The target is a DUF1499 domain-containing protein from Planctomycetia: MNTLLASCPDKPNCVSSQATRAEQAMPPLHFSGDHPQALEAVVTLLSSMPRVKLVERQANSLHFTFTSLVLRFVDDVEFAIAPDTQLLHFRSASRLGYSDLGANRKRMTMLCEQLCQQGIFTLAPAPQTS

The starting binder is a 113-residue nanobody: QVQLQESGGGLVQAGGSLRLSCAASGNTDDTLLMGWYRQAPGKEREFVAAIWSSGLAQYADSVKGRFTISRDNAKNTVYLQMNSLKPEDTAVYYCASGMWYYWGQGTQVTVSS

A model of the two together, with the target as the first chain:
Amino acid sequence: MNTLLASCPDKPNCVSSQATRAEQAMPPLHFSGDHPQALEAVVTLLSSMPRVKLVERQANSLHFTFTSLVLRFVDDVEFAIAPDTQLLHFRSASRLGYSDLGANRKRMTMLCEQLCQQGIFTLAPAPQTS
Amino acid sequence: QVQLQESGGGLVQAGGSLRLSCAASGNTDDTLLMGWYRQAPGKEREFVAAIWSSGLAQYADSVKGRFTISRDNAKNTVYLQMNSLKPEDTAVYYCASGMWYYWGQGTQVTVSS
């Protein structure tokens, strides 16, 4: 269960619910209902957003790209559900450059809020070590 | 960058109440989610409550019904109203934001029996 999504590289342009470094770490989401329902909710939300493309869908994972409007930077946003869990894990990372000026953390934070507002997701209270 | 400053801690008898505050300054994008963790001596830091800028709140099971989190978005401040306090609520309470990237210095809450 330790590698649902790729590790973040040693750059300040990646956040992940599986990362342990403070500058990269974010808590995963807990969800109610079955795995297909949770994944469909993610697809429905993100597919309604501008400049977001679903690149790949597998049984328990999703991969989207987000393209910025002006400079056309591409970020990869991935979701996965660990077997036998009700945890939605995620990773958001820039393809190019070193720093994202907080863009990936800001994007994932806004997505998490919107998912939680749907009622089946809550923030998982995972312990954080600073 | 965001800075978080907790206040309102202190000593209170069991059954009493305290209200904690956490004022945030800096980048408001990093305050979309704000919350409280606590750490008792010899224990791991544990989740207490969180609130989104929308007002959507979430609580640990151990505090539901006794604690209420609220926020004033105009002041960029979050509050934790703690009622029916028990000795096991004794801990340093930390404010957190930025999906738990930013942390305050902590405020001590001590509940005597």

The site comprises a target helix, with contacts from K106 and its neighbour R105 through to Q117, and loops around A22 to P27 and F121 to Q128. The nanobody's CDR1 and CDR2 lie mainly along the helix, CDR3 reaches between helix and loops, and framework residues meet the later loop. Numbering is sequential along each chain and follows no antibody scheme. All structures and binding effects here are computed predictions, not experimental measurements.

## Variant 1: D29A+Y101S

Applied to the starting binder, D29A+Y101S is predicted to weaken binding greatly. Alanine removes the salt bridge from binder D29 to target K106. Serine trades the tyrosine's packing against target A22 and E23 for hydrogen bonds to the A22 backbone and R105, and binder S54 loses its hydrogen bond to target Q117. Either mutation could be responsible, and the starting sequence remains the working design.

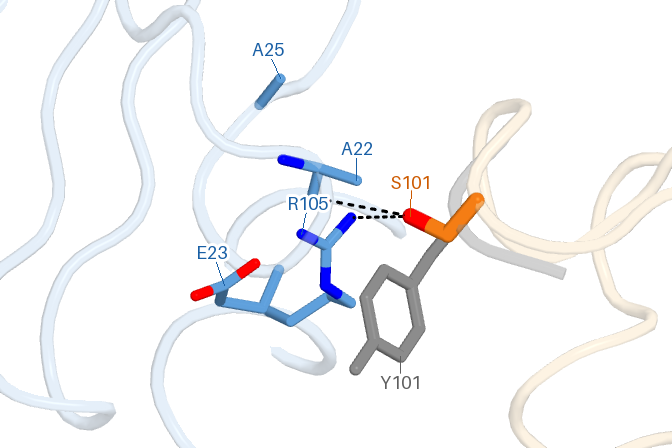
Y101S is shown with the old side chain in gray, the new in orange, and target A22, E23, A25 and R105 in blue. These views use one predicted model apiece and draw its polar contacts as dashes; the text follows the consensus of the predictions, so the two can differ.

## Variant 2: W52F

With W52F, the nanobody is less likely to bind, by the model, and the variant is set aside. The CDR2 tryptophan rests against target C112, E113 and C116, whereas phenylalanine meets T109, E113 and L123. Binder S54 loses hydrogen bonds, and binder W100 leaves target L123. The smaller ring seems to settle differently and disturb its surroundings.

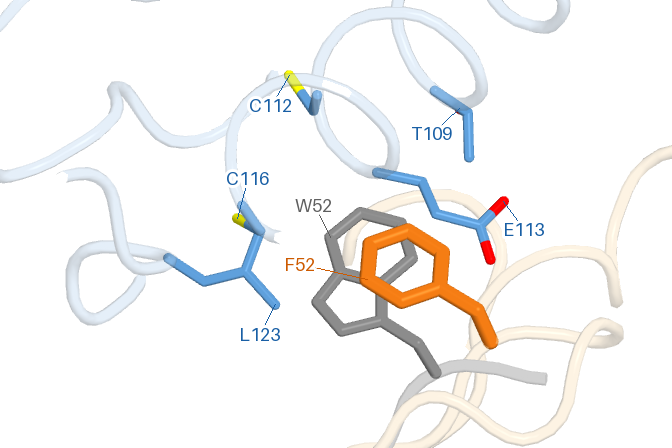
W52F is shown beside target T109, C112, E113, C116 and L123.

## Variant 3: L33V+W52F

L33V+W52F is predicted to strengthen binding and becomes the working design. In CDR1, L33 lies against target L123, while the shorter valine only grazes it and T109. Binder F52 now covers target C112, E113, C116 and L123 together. Binder F47 gains target L123 and A124, and binder Q58 shifts its packing from L123 to C116.

Since W52F alone is unfavourable, L33V makes the difference in this pairing, perhaps by leaving room for the ring to seat between helix and loop. Its effect without F52 is untested.

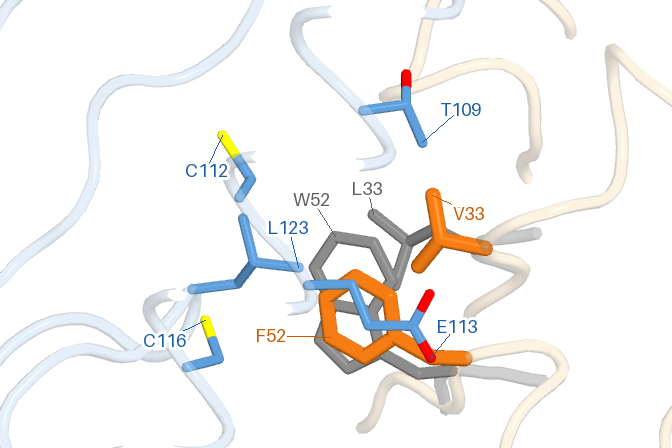
L33V+W52F is shown with target T109, C112, E113, C116 and L123.

## Variant 4: L56V

L56V sharply weakens predicted binding and is dropped. The CDR2 leucine spans target C116 and Q117, but valine reaches only Q117. Binder F52 also loses target C112, and binder F47 loses target L123. Leucine's extra length probably helps close this nonpolar patch.

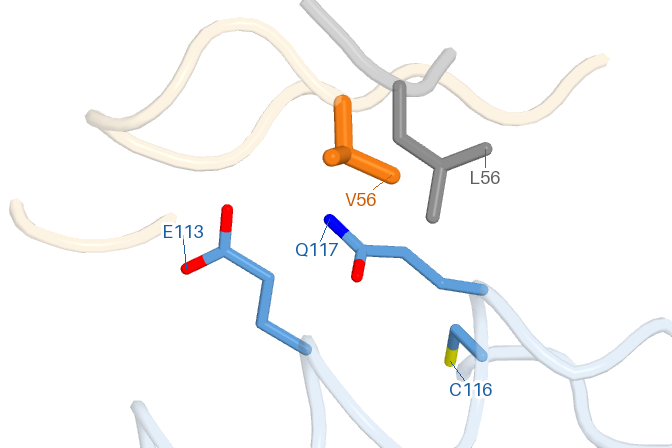
L56V is shown near target E113, C116 and Q117.

## Variant 5: F52K

The model finds F52K far less likely to bind, so F52 stays. The complex cannot be placed reliably, leaving no new contacts to interpret. Although lysine might seem a partner for target E113, it removes the ring that also covers C112, C116 and L123, where a charge is probably costly to bury.

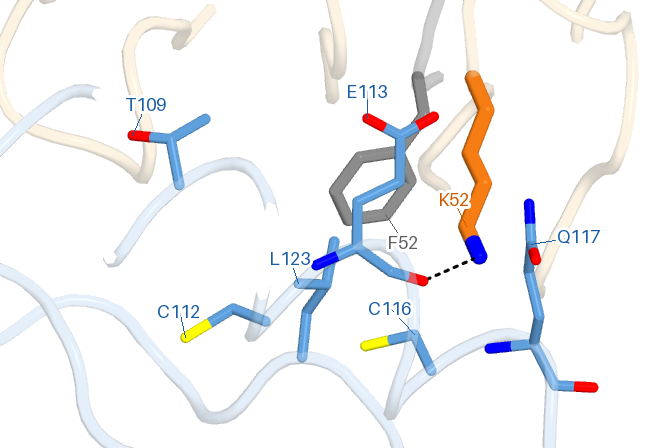
F52K is shown with target C112, E113, C116 and L123.

## Variant 6: Y101K

Y101K makes the nanobody more likely to bind, by the model, and joins the working design. The CDR3 tyrosine contacts target A22, E23 and R105; lysine retains E23 and R105. Its positive charge may suit the acidic E23, but no salt bridge appears, and it sits near the similarly charged R105. The contacts do not fully explain the gain.

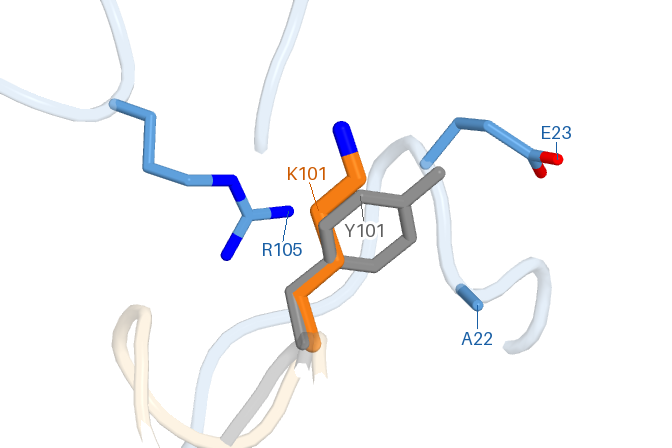
Y101K is shown beside target A22, E23 and R105.

## Variant 7: G98Q

G98Q is predicted to weaken binding and is not kept. This CDR3 position retains its backbone hydrogen bond to target R105, and the new side chain adds packing there. However, binder Q58 loses its hydrogen bond to the target F121 backbone. Glycine may allow a loop shape that a larger residue strains.

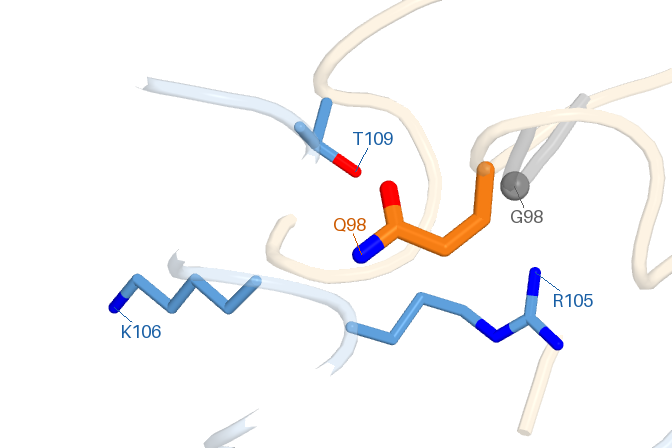
G98Q is shown near target R105, K106 and T109.

## Variant 8: M99W

Predicted binding falls steeply with M99W, and methionine stays. This CDR3 residue sits among target M26, P27, T109, C112 and L123. Tryptophan keeps those neighbours and adds a hydrogen bond to T109, but binder F47 loses target L123 and A124, and binder Q58 loses its bond to target T122. The bulky ring may push the adjoining interface out of position.

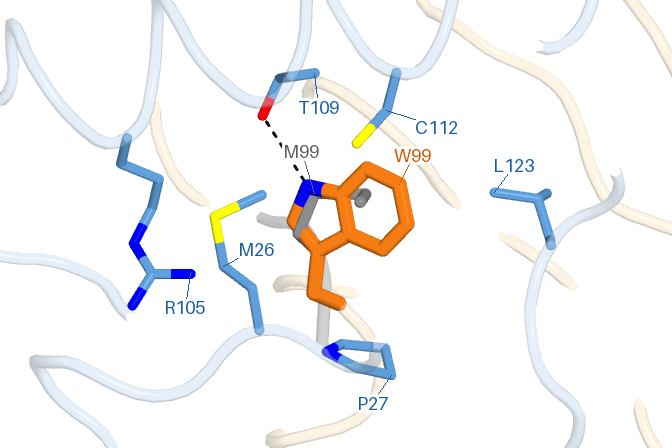
M99W is shown among target M26, P27, T109, C112 and L123.

## Variant 9: K101R

K101R leaves predicted binding essentially unchanged, so the working design keeps lysine. Arginine likewise lies against target E23 and R105, with the same proximity of positive charges. The position appears to accept either long, basic side chain.

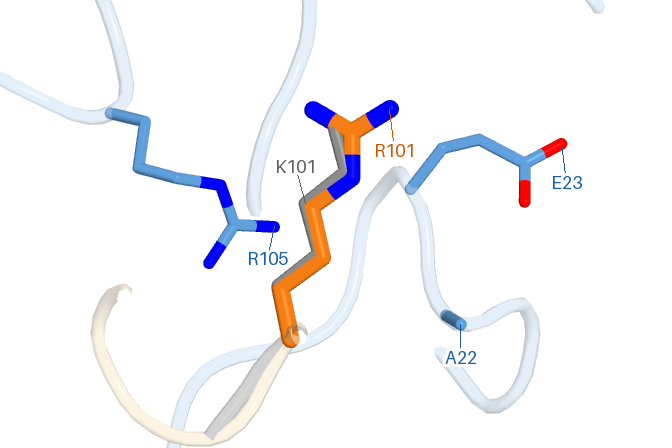
K101R is shown with target A22, E23 and R105.

## Variant 10: D29E+L56I

The D29E+L56I variant is less likely to bind, by the model, and neither mutation is retained. Glutamate preserves the salt bridge to target K106, while isoleucine touches target Q117 but misses C116. The resemblance to L56V suggests that branching close to the backbone suits binder position 56 poorly, though D29E may also contribute.

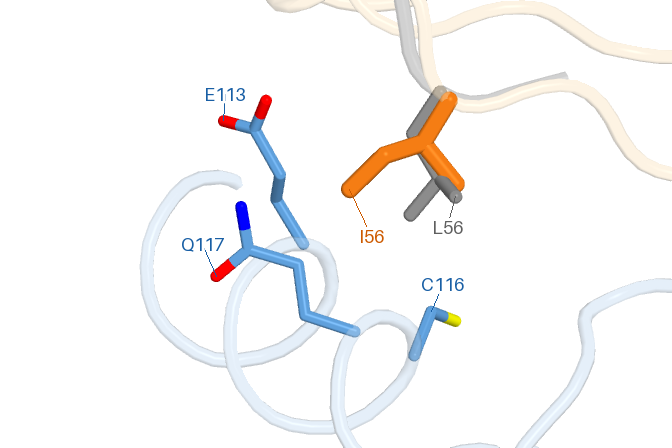
L56I is shown beside target E113, C116 and Q117.

## Variant 11: M99F

M99F is predicted to weaken binding and is discarded. Phenylalanine keeps methionine's packing partners and gains a backbone hydrogen bond to target R105, while binder Q58 loses its bond to the target F121 backbone. As with tryptophan, a rigid ring may fit this space less well than a flexible chain.

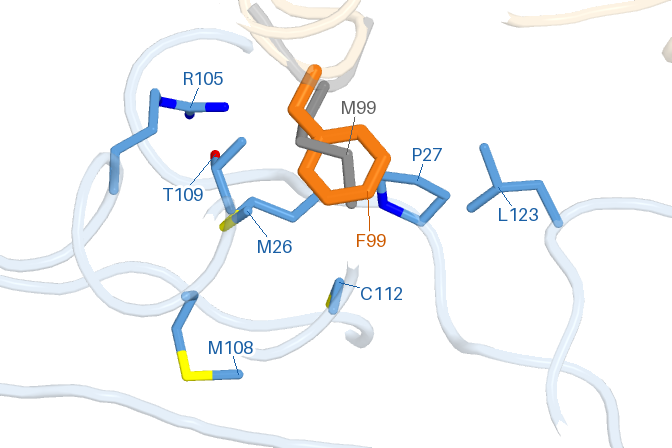
M99F is shown among target M26, P27, R105, T109, C112 and L123.

## Variant 12: V33Y+S54T

V33Y+S54T makes binding much less likely in the model, and the working design stands. Tyrosine makes fuller contact with target L123 than valine does. In CDR2, threonine keeps serine's hydrogen bond to target E113 and adds packing. Yet binder F47 loses target L123 and A124, and binder Q58 releases the target F121 backbone. Crowding is plausible, but cannot be assigned to either mutation alone.

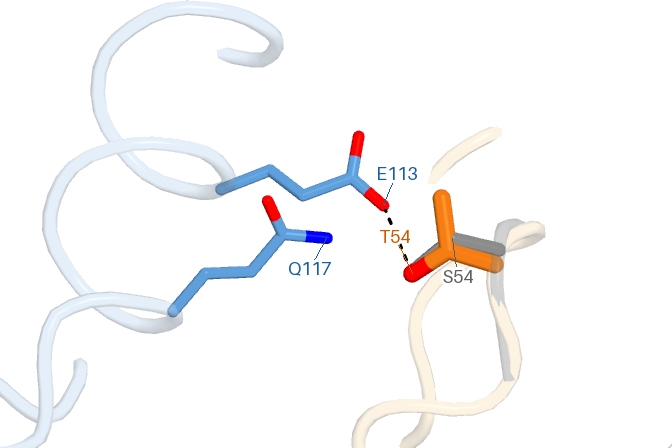
S54T is shown near target E113 and Q117.

## Variant 13: A57T+K101L

A57T+K101L weakens predicted binding and is not carried forward. Neither residue at CDR2 position 57 makes lasting contact with the target. Leucine at 101 meets target A22 and R105 but leaves E23, while binder F47 and F52 lose some packing. This fits a preference for positive charge near E23, although an indirect effect of A57T remains possible.

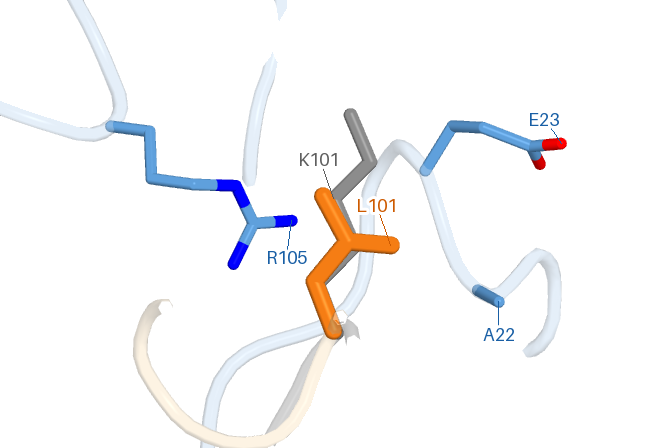
K101L is shown with target A22, E23 and R105.

## Variant 14: F52Y+G98A

F52Y+G98A is predicted to weaken binding substantially and is set aside. Tyrosine retains only E113 among phenylalanine's target partners. Alanine loses glycine's backbone hydrogen bond to target R105 and merely brushes that residue. Both positions lose contacts, so this variant cannot apportion the effect.

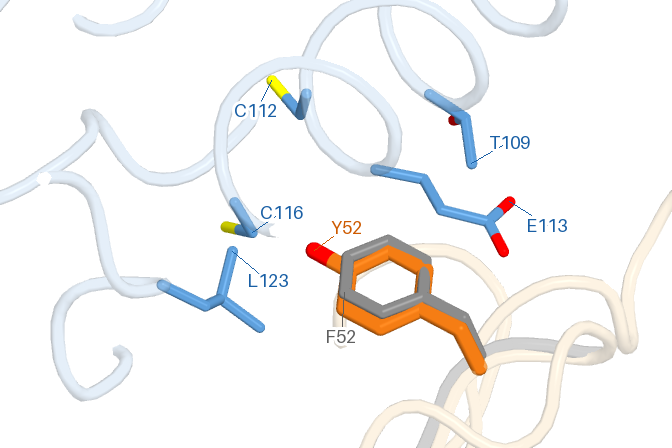
F52Y is shown beside target T109, C112, E113, C116 and L123.

## Variant 15: F52Y

On its own, F52Y also leaves the nanobody far less likely to bind, by the model, so phenylalanine stays. Tyrosine contacts target E113 and L123 but loses C112 and C116, and binder Q58 loses its bond to target T122. The added hydroxyl is thus enough for a large penalty without G98A, probably because the snug, largely nonpolar site cannot accommodate it.

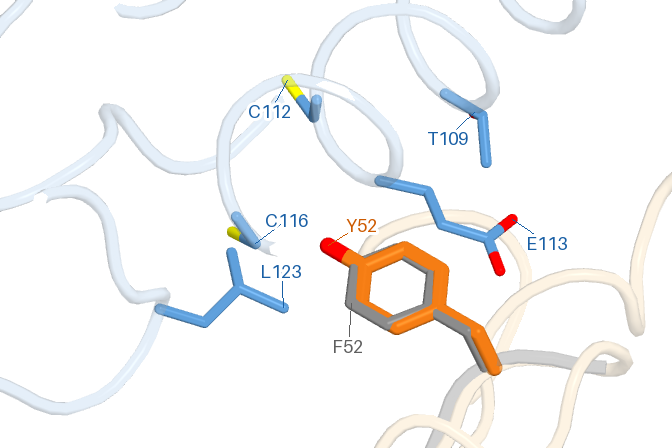
F52Y alone is shown with target T109, C112, E113, C116 and L123.

## The final design and the target's preferences

The best design carries L33V+W52F+Y101K and is predicted to bind much more strongly than the starting nanobody: QVQLQESGGGLVQAGGSLRLSCAASGNTDDTLVMGWYRQAPGKEREFVAAIFSSGLAQYADSVKGRFTISRDNAKNTVYLQMNSLKPEDTAVYYCASGMWKYWGQGTQVTVSS

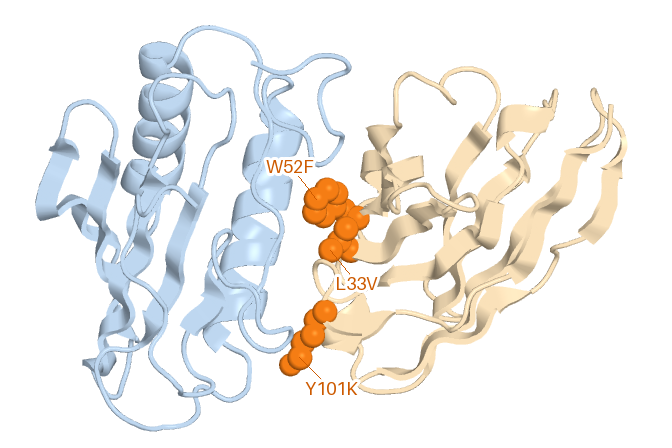
The final complex is shown with the target in pale blue, the binder in pale orange, and the side chains changed by L33V+W52F+Y101K as orange spheres.

The predictions favour closely fitted nonpolar side chains over target C112, C116 and L123. On the binder, this means phenylalanine at 52 paired with a small valine at 33, leucine at 56 to reach C116, and flexible methionine at 99 between helix and loops. Binder F47 and Q58 hold the adjacent target loop through packing and hydrogen bonds.

Around this core, the favoured design keeps polar partners: binder D29 for target K106, binder S54 for target E113, and the backbone of binder G98 for target R105. A long, basic residue is preferred at binder position 101, near target E23.

The predictions argue against lysine or tyrosine at binder position 52, valine and possibly isoleucine at 56, larger residues at 98, and aromatic rings at 99. Added bulk often gains a local contact while costing others at binder F47 or Q58, so each mutation is best judged across the whole interface.